Nanobody design against a Thalassovita DUF6455 protein

A helical glutamate, its negative charge beside a run of hydrophobic side chains, marks this site on the DUF6455 domain-containing protein from Thalassovita. Nothing here is a binding measurement: structures and outcomes alike are computed predictions.

Target sequence, possibly a single domain: MQNDTPNRRHMELFHHMAEALGVDLEKEILSGRMKLGDLTTSIERCKQCAGPGACRAWLDHARPGLEASTPSYCRNSEMLQIQRVMSHLPQE

Starting nanobody: QVQLQESGGGLVQAGGSLRLSCVASGRISSNFAFVWFRQAPGKERKFVAAIFGSYLTYAESVKGRFTISRDNAKNTVHLQMNSLKPEDTAVYYCHSRDVTASPHYWGKGTQVTVSS

Folding the sequences together gives this model.
């Protein structure tokens, strides 16, 4: 039970989703662009989403760093898109 | 496709307030995220605040002093800046992107100068 807590499971799914969109959570936390409280809130949103099966199935086929958006049901979509914009400046 | 025009900058004494606006025109939709950046002379452009949908976030240095908001009816994003400090002196840029598309858009910037 301790090795398989809901927080750890949803943290892993959230981290994988962030990677799919090209968001490096460790870098965002270390730089201060994302706070630990924001991470906690994101995990809670993930727990309230459709079951982890749909999320994991989507992630199994996602290409790290190459996905333009999350699945439509992801409640962290808006937050992740903002984090991506902040981490990658547009180029001419 | 999309044009951004900032306004509201100027000279203000420390402790004062300014309200910046970014008016977006062209093919704008709810899929557009908006970000304020600022750039002091000789420094890199730095994140200030962002809004997309109902999500808001701020740089730690401005949290509690600055408020970002969006008026979808007017396609305008505002940055209310209170308790201004000399270190807030910079050119403030509005940036926007349709989060599902590649193009990025920048305004030309508006100067904010905070004197002590």
């Amino acid at each position: 039970m301790q090795n398989d807590t809901p927080n750890r499971r949803h943290m892993e799914l959230f981290h994988h989703m962030a990677e799919a969109l090209g968001v490096d959570l460790e870098k965002e936390i270390l730089s201060g662009r994302m706070k630990l409280g924001d991470l906690t809130t994101s995990i809670e949103r993930c727990k309230q989403c459709a079951g982890p099966g749909a999320c994991r199935a989507w992630l199994d086929h996602a290409r790290p760093g190459l996905e333009a958006s999350t699945p439509s049901y992801c409640r962290n979509s808006e937050m992740l898109q903002i984090q991506r914009v902040m981490s990658h400046l547009p180029q001419e | 496709q999309v044009q951004l025009q900032e306004s509201g900058g100027g000279l203000v004494q420390a402790g004062g307030s300014l309200r910046l606006s970014c008016v977006a025109s062209g093919r704008i939709s709810s899929n557009f995220a908006f970000v304020w950046f600022r750039q002091a002379p000789g420094k890199e452009r730095k994140f200030v605040a962002a809004i997309f949908g109902s999500y808001l976030t701020y740089a730690e240095s401005v949290k509690g002093r600055f408020t970002i908001s969006r008026d979808n009816a007017k396609n305008t994003v505002h940055l209310q800046m209170n308790s201004l400090k000399p270190e807030d002196t910079a050119v403030y840029y509005c940036h926007s992107r349709d989060v599902t598309a590649s193009p990025h858009y920048w305004g030309k910037g508006t100067q904010v100068t905070v004197s002590s």

Numbering runs sequentially along each chain, without an antibody scheme. The glutamate is the target's Glu78. Every replacement is in the binder, and each round is built on and compared with the best design so far.

Round 1 pairs p.Val35Lys in CDR1 with p.Ala50Val in CDR2. Val35 grazes target Val85, and Ala50 rests against target Ile82. After these replacements, predicted affinity is lower. No reliable pose emerges. Either a charge beside a hydrophobic surface or crowding at Ile82 could be responsible.

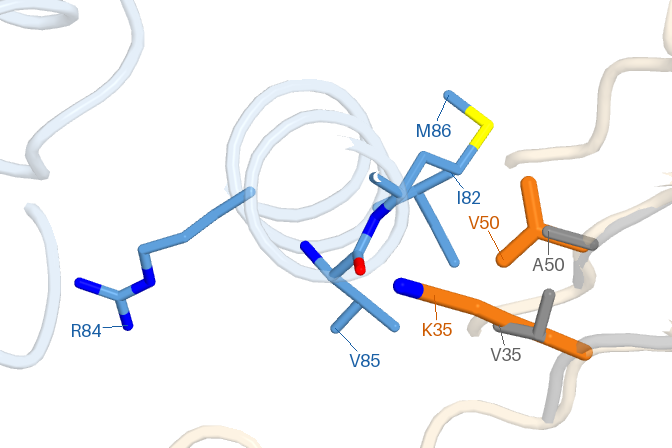
p.Val35Lys and p.Ala50Val overlaid on the earlier pose near Ile82 and Val85, with old side chains gray, new ones orange and target residues blue. Each close-up shows one of several predicted models, with close polar atoms joined by dashes; the text follows the consensus of the predictions, so the two can differ.

Round 2 makes p.Ile51Pro and p.Tyr55Lys in CDR2. Ile51 brushes target Ile82, while Tyr55 lies against target Glu78, Met79 and Ile82. The pair weakens predicted binding, leaving the pose uncertain. Proline may distort the backbone, and lysine may suit the two hydrophobic neighbors poorly.

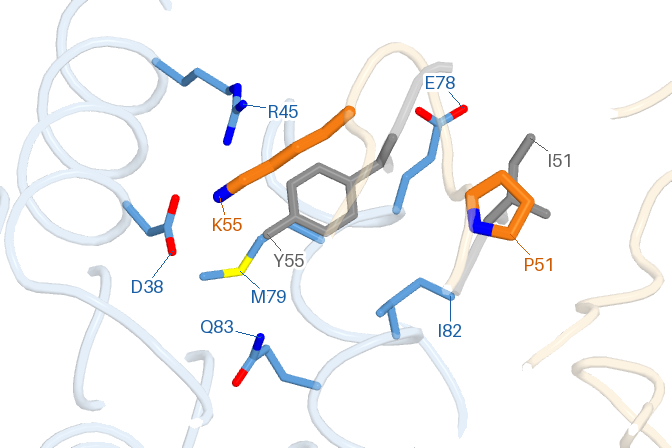
p.Ile51Pro and p.Tyr55Lys overlaid on the earlier pose near Glu78, Met79 and Ile82.

Round 3 makes p.Val99Phe in CDR3, where the valine touches target Gln81. Should the binder carry it, affinity is expected to fall. The complex has no dependable arrangement, suggesting that a ring fits poorly in the space valine fills.

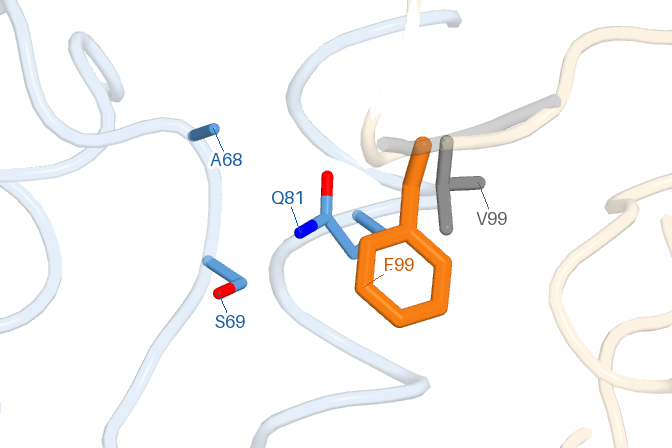
p.Val99Phe with target Ala68, Ser69 and Gln81.

Round 4 combines p.Phe52Tyr in CDR2 with p.Ala101Ser in CDR3. Phe52 contacts target Glu78, Gln81 and Ile82, and Ala101 has no consistent partner. Once both are made, the modelled interaction is roughly preserved. Tyr52 keeps the same neighbors, Ser101 stays free, and binder Arg97 gains contact with target Val85. The added hydroxyls seem to offer little, and the starting design is retained.

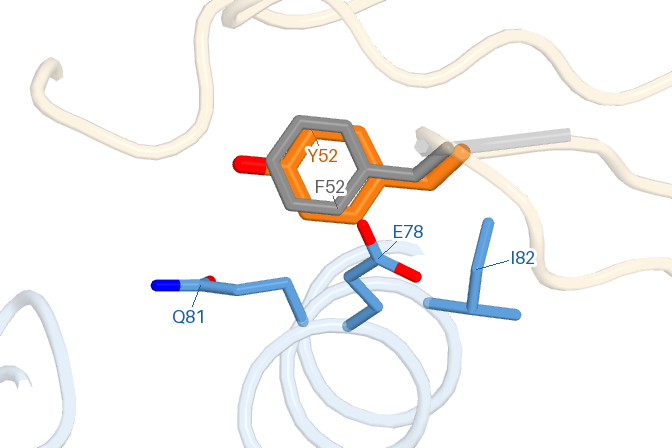
p.Phe52Tyr with target Glu78, Gln81 and Ile82.

Round 5 makes p.Ala50Tyr and p.Gly53Asn in CDR2. Ala50 sits against target Ile82, and Gly53 just reaches target Glu78. The predicted call is worse. The binder cannot be placed with confidence, perhaps because tyrosine crowds Ile82 or the loop needs glycine's flexibility.

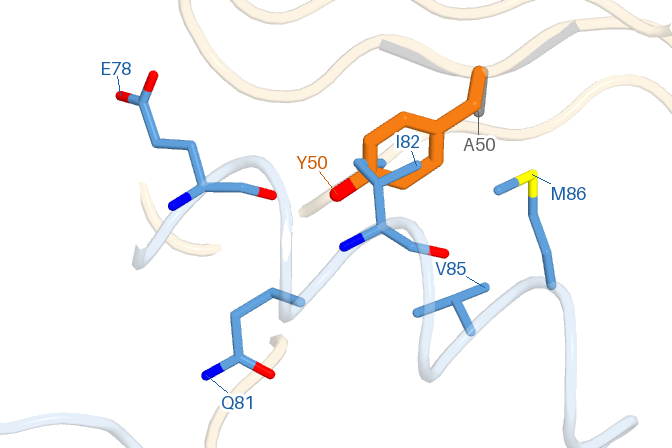
p.Ala50Tyr overlaid on the earlier pose near Ile82, Val85 and Met86.

Round 6 pairs p.Phe52Tyr with p.Tyr55Gln. Both original rings touch target Glu78 and Ile82. If these are applied, binding is predicted to go down, and the pose is unresolved. Since Tyr52 is tolerated in round 4, the likelier cause is glutamine, a flexible polar side chain next to target Met79 and Ile82.

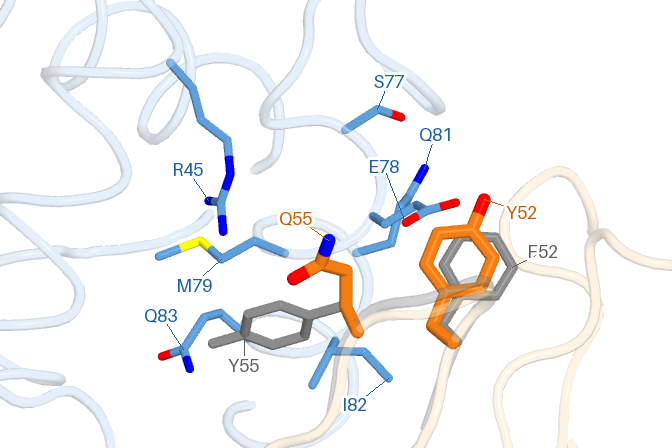
p.Phe52Tyr and p.Tyr55Gln overlaid on the earlier pose near Glu78, Met79 and Ile82.

Round 7 makes p.Val35Arg and p.Phe52Met. Val35 is at the edge of target Val85, and Phe52 covers target Glu78, Gln81 and Ile82. After these replacements, computed affinity is lower, with no settled pose. As in round 1, a positive charge at position 35 may be unwelcome, though methionine could also contribute.

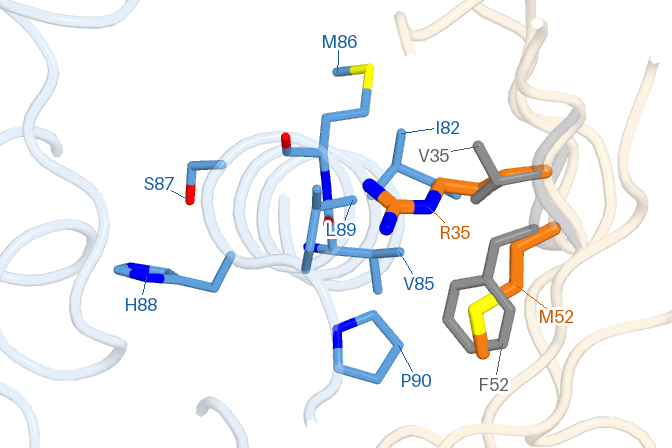
p.Val35Arg and p.Phe52Met overlaid on the earlier pose near Ile82, Val85 and Met86.

Round 8 makes p.Phe52Leu and p.Leu56Ile in CDR2. Phe52 meets target Glu78, Gln81 and Ile82, whereas Leu56 makes no lasting contact. The pair improves predicted binding and becomes the best design so far. Leu52 keeps the same partners, Ile56 stays off the target, and binder Tyr55 gains a backbone hydrogen bond to Glu78. The smaller leucine may let the loop settle against the helix, but neither replacement is tested alone.

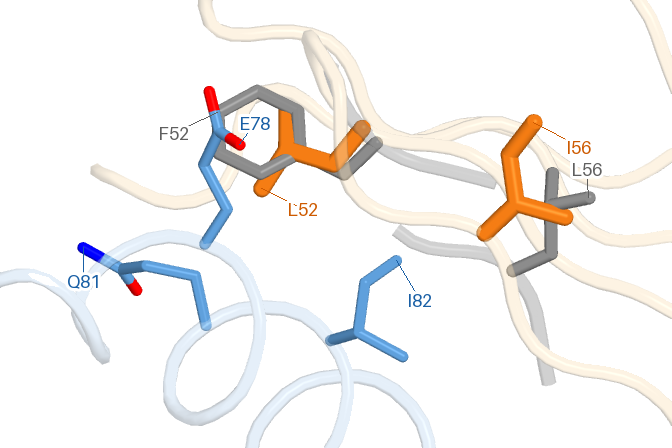
p.Phe52Leu and p.Leu56Ile with target Glu78, Gln81 and Ile82.

Round 9 makes p.Val99Phe and p.Thr100Tyr in CDR3. Val99 now touches target Gln81 and Val85 and has a backbone hydrogen bond to target Arg84. Thr100 skims target Ala68. Should the binder carry both, affinity is expected to fall sharply. No trustworthy pose results, and two adjacent rings may be too bulky for this loop.

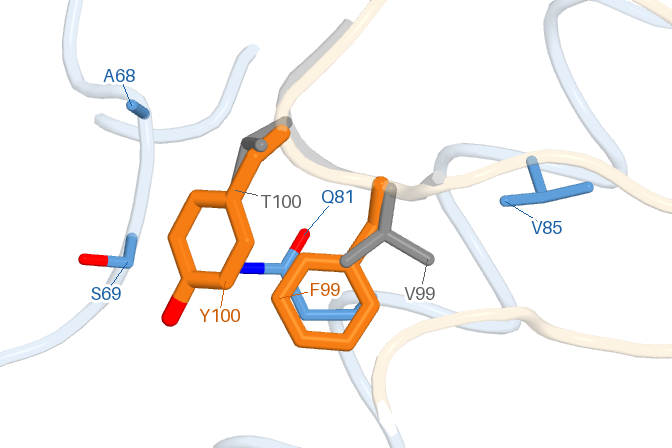
p.Val99Phe and p.Thr100Tyr with target Ala68, Gln81 and Val85.

Round 10 combines p.Thr57Arg in CDR2 with p.Val99Phe. Thr57 lightly touches target Ile82, and Val99 lies by target Gln81, Arg84 and Val85. Once these are made, the predicted interaction is undermined and the pose unclear. Phe99 is unfavorable alone in round 3, so little can be inferred about arginine.

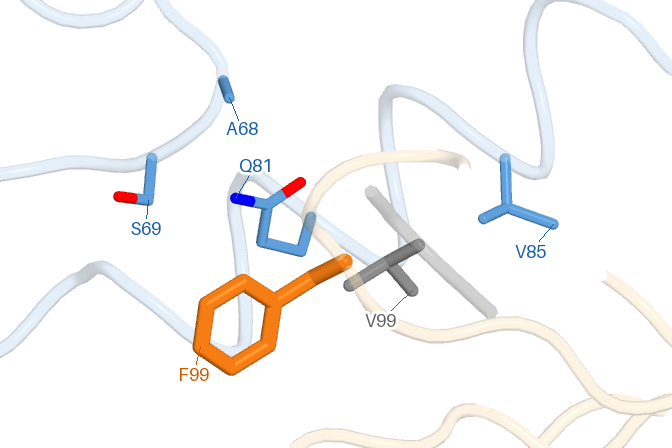
p.Val99Phe with target Ala68, Ser69, Gln81 and Val85.

Round 11 pairs p.Val99Phe with p.Ala101Arg. Val99 has those same partners, and Ala101 has no regular one. The predicted call is much worse, with no convincing placement. Beyond the ring's poor fit, extra positive charge may be unhelpful in a loop whose Arg97 starts out close to target Arg84.

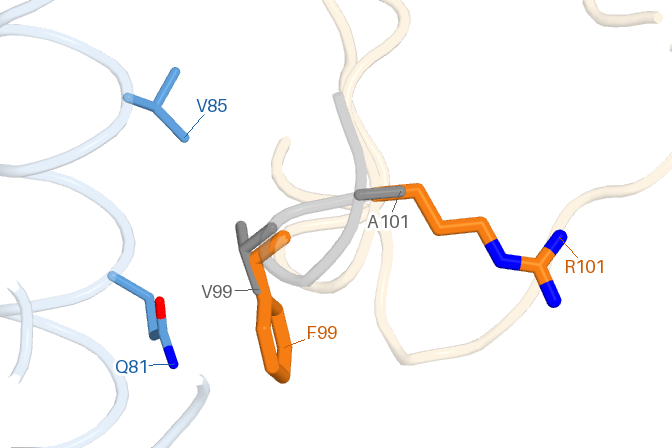
p.Val99Phe and p.Ala101Arg with target Gln81 and Val85.

Round 12 makes p.Ser54Tyr in CDR2 and p.Val99Gly. Ser54 hydrogen-bonds to target Glu78 through both backbone and side chain, and Val99 leans on target Gln81 and Val85. If both are applied, modelled binding goes down. The pose is indeterminate. Tyrosine probably cannot reproduce serine's short reach, and glycine leaves no side chain to meet the helix.

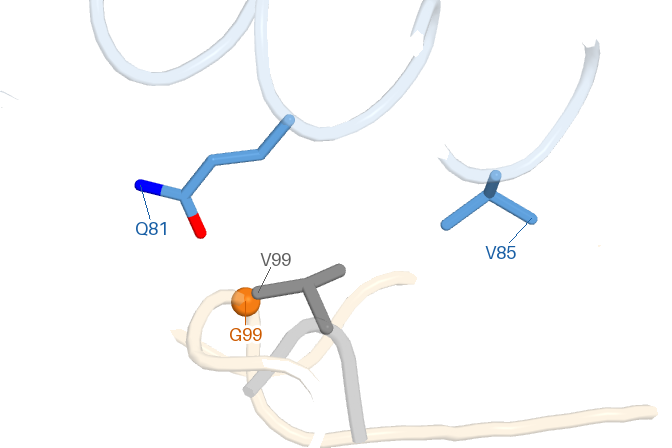
p.Val99Gly with target Gln81 and Val85.

Round 13 combines p.Ser54Tyr with p.Thr57Met. Ser54 holds target Glu78, and Thr57 only grazes target Ile82. After these replacements, predicted affinity is far lower, and no clear pose forms. Disrupted hydrogen bonding to Glu78 is plausible, although the longer methionine may also interfere.

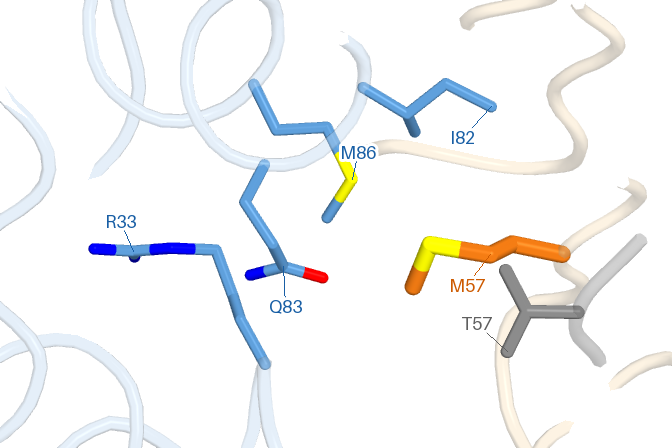
p.Thr57Met with target Arg33, Ile82 and Met86.

Round 14 makes p.Ser54Pro and p.Thr100Ile. Ser54 bonds to target Glu78, while Thr100 has only marginal contact with target Ala68. The pair greatly weakens predicted binding and leaves the pose in doubt. Proline has neither a hydroxyl nor a backbone NH to offer the glutamate, a likely explanation that cannot be separated from isoleucine's effect.

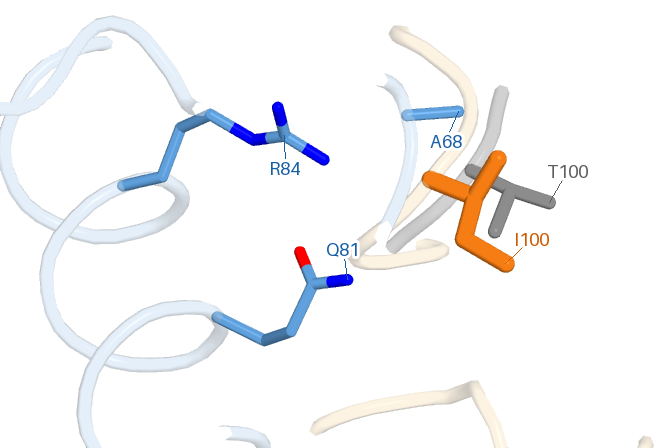
p.Thr100Ile overlaid on the earlier pose near Ala68, Gln81 and Arg84.

Round 15 makes p.Tyr55Thr. The tyrosine lies against target Glu78, Met79 and Ile82, with a backbone hydrogen bond to Glu78. Should the binder carry it, affinity is expected to rise substantially, making this the best design so far. Thr55 keeps all those contacts and adds a side-chain hydrogen bond to Glu78. Elsewhere, binder Val35 and Phe37 reach target Met86, and binder Phe47 reaches target Arg33. Threonine probably succeeds by holding a hydroxyl close to the backbone while retaining a methyl for hydrophobic contact, a combination that tyrosine, lysine and glutamine lack.

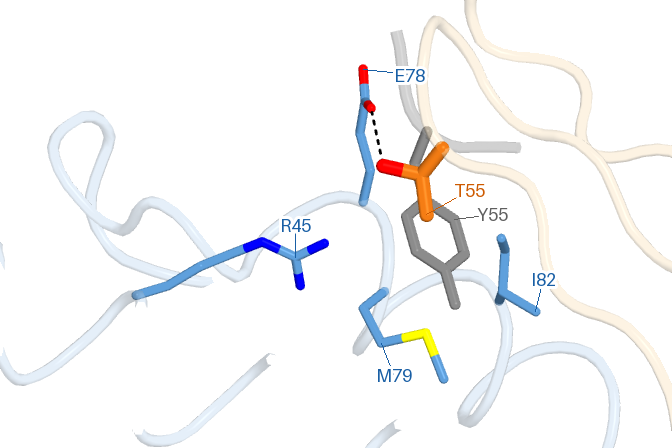
p.Tyr55Thr with target Glu78, Met79 and Ile82.

Round 16 makes p.Val99Glu. The valine touches target Gln81 and keeps its backbone hydrogen bond to target Arg84. Once it is replaced, the computed interaction is severely undermined, with no reliable pose. The nearby arginine might seem to invite an acid, but valine's compact nonpolar shape appears to matter more.

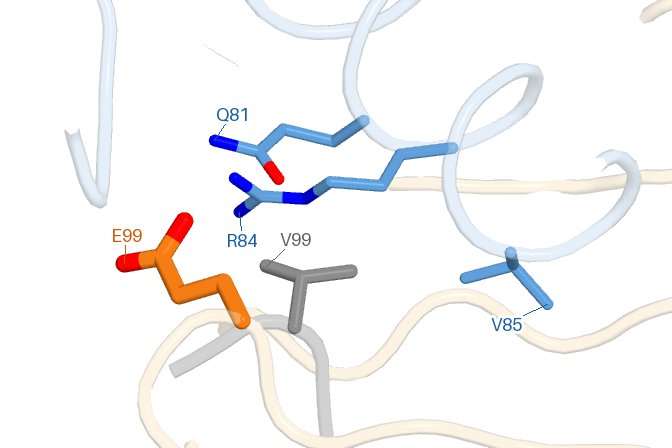
p.Val99Glu with target Gln81, Arg84 and Val85.

Round 17 makes p.Val99Gln, at the same valine beside target Gln81 and Arg84. The predicted call is much worse, and the pose is again uncertain. Glutamine is neutral, so charge alone is unlikely to explain round 16. Valine's branching may help hold the backbone in position for Arg84.

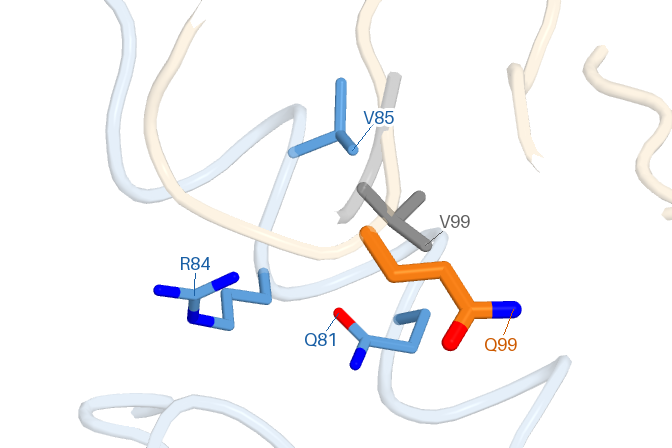
p.Val99Gln overlaid on the earlier pose near Gln81, Arg84 and Val85.

The best design overall comes from round 15 and carries p.Phe52Leu, p.Tyr55Thr and p.Leu56Ile. It is predicted to bind far better than the start, with a confidently modelled interface.

Final nanobody: QVQLQESGGGLVQAGGSLRLSCVASGRISSNFAFVWFRQAPGKERKFVAAILGSTITYAESVKGRFTISRDNAKNTVHLQMNSLKPEDTAVYYCHSRDVTASPHYWGKGTQVTVSS

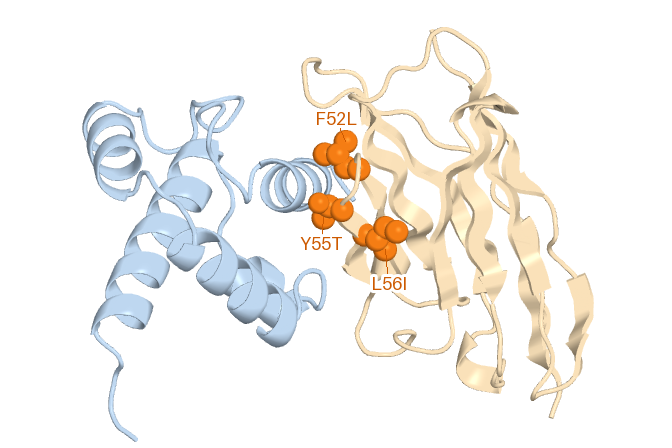
The final complex, with the target pale blue, the binder pale orange and side chains that differ from the start as orange spheres.

The predictions favor short hydroxyl side chains at binder positions 54 and 55, where serine and threonine hydrogen-bond to target Glu78. Beside them, small Ala50 and aliphatic Leu52, the latter introduced with Ile56, meet target Ile82. Binder Val35, Phe37 and Phe47 give target Met86 a hydrophobic surface, while Phe37, His95, His104 and Trp106 surround target Leu89. Binder Thr57 hydrogen-bonds to target Lys35 and Asp38. At position 99, valine is favored over larger, polar or absent side chains, keeping contact with target Gln81 and Arg84.

The predictions argue most directly against replacing Val99. On weaker evidence from paired replacements, they also disfavor positive charge at 35, added bulk at 50, tyrosine or proline at 54, and long polar side chains at 55.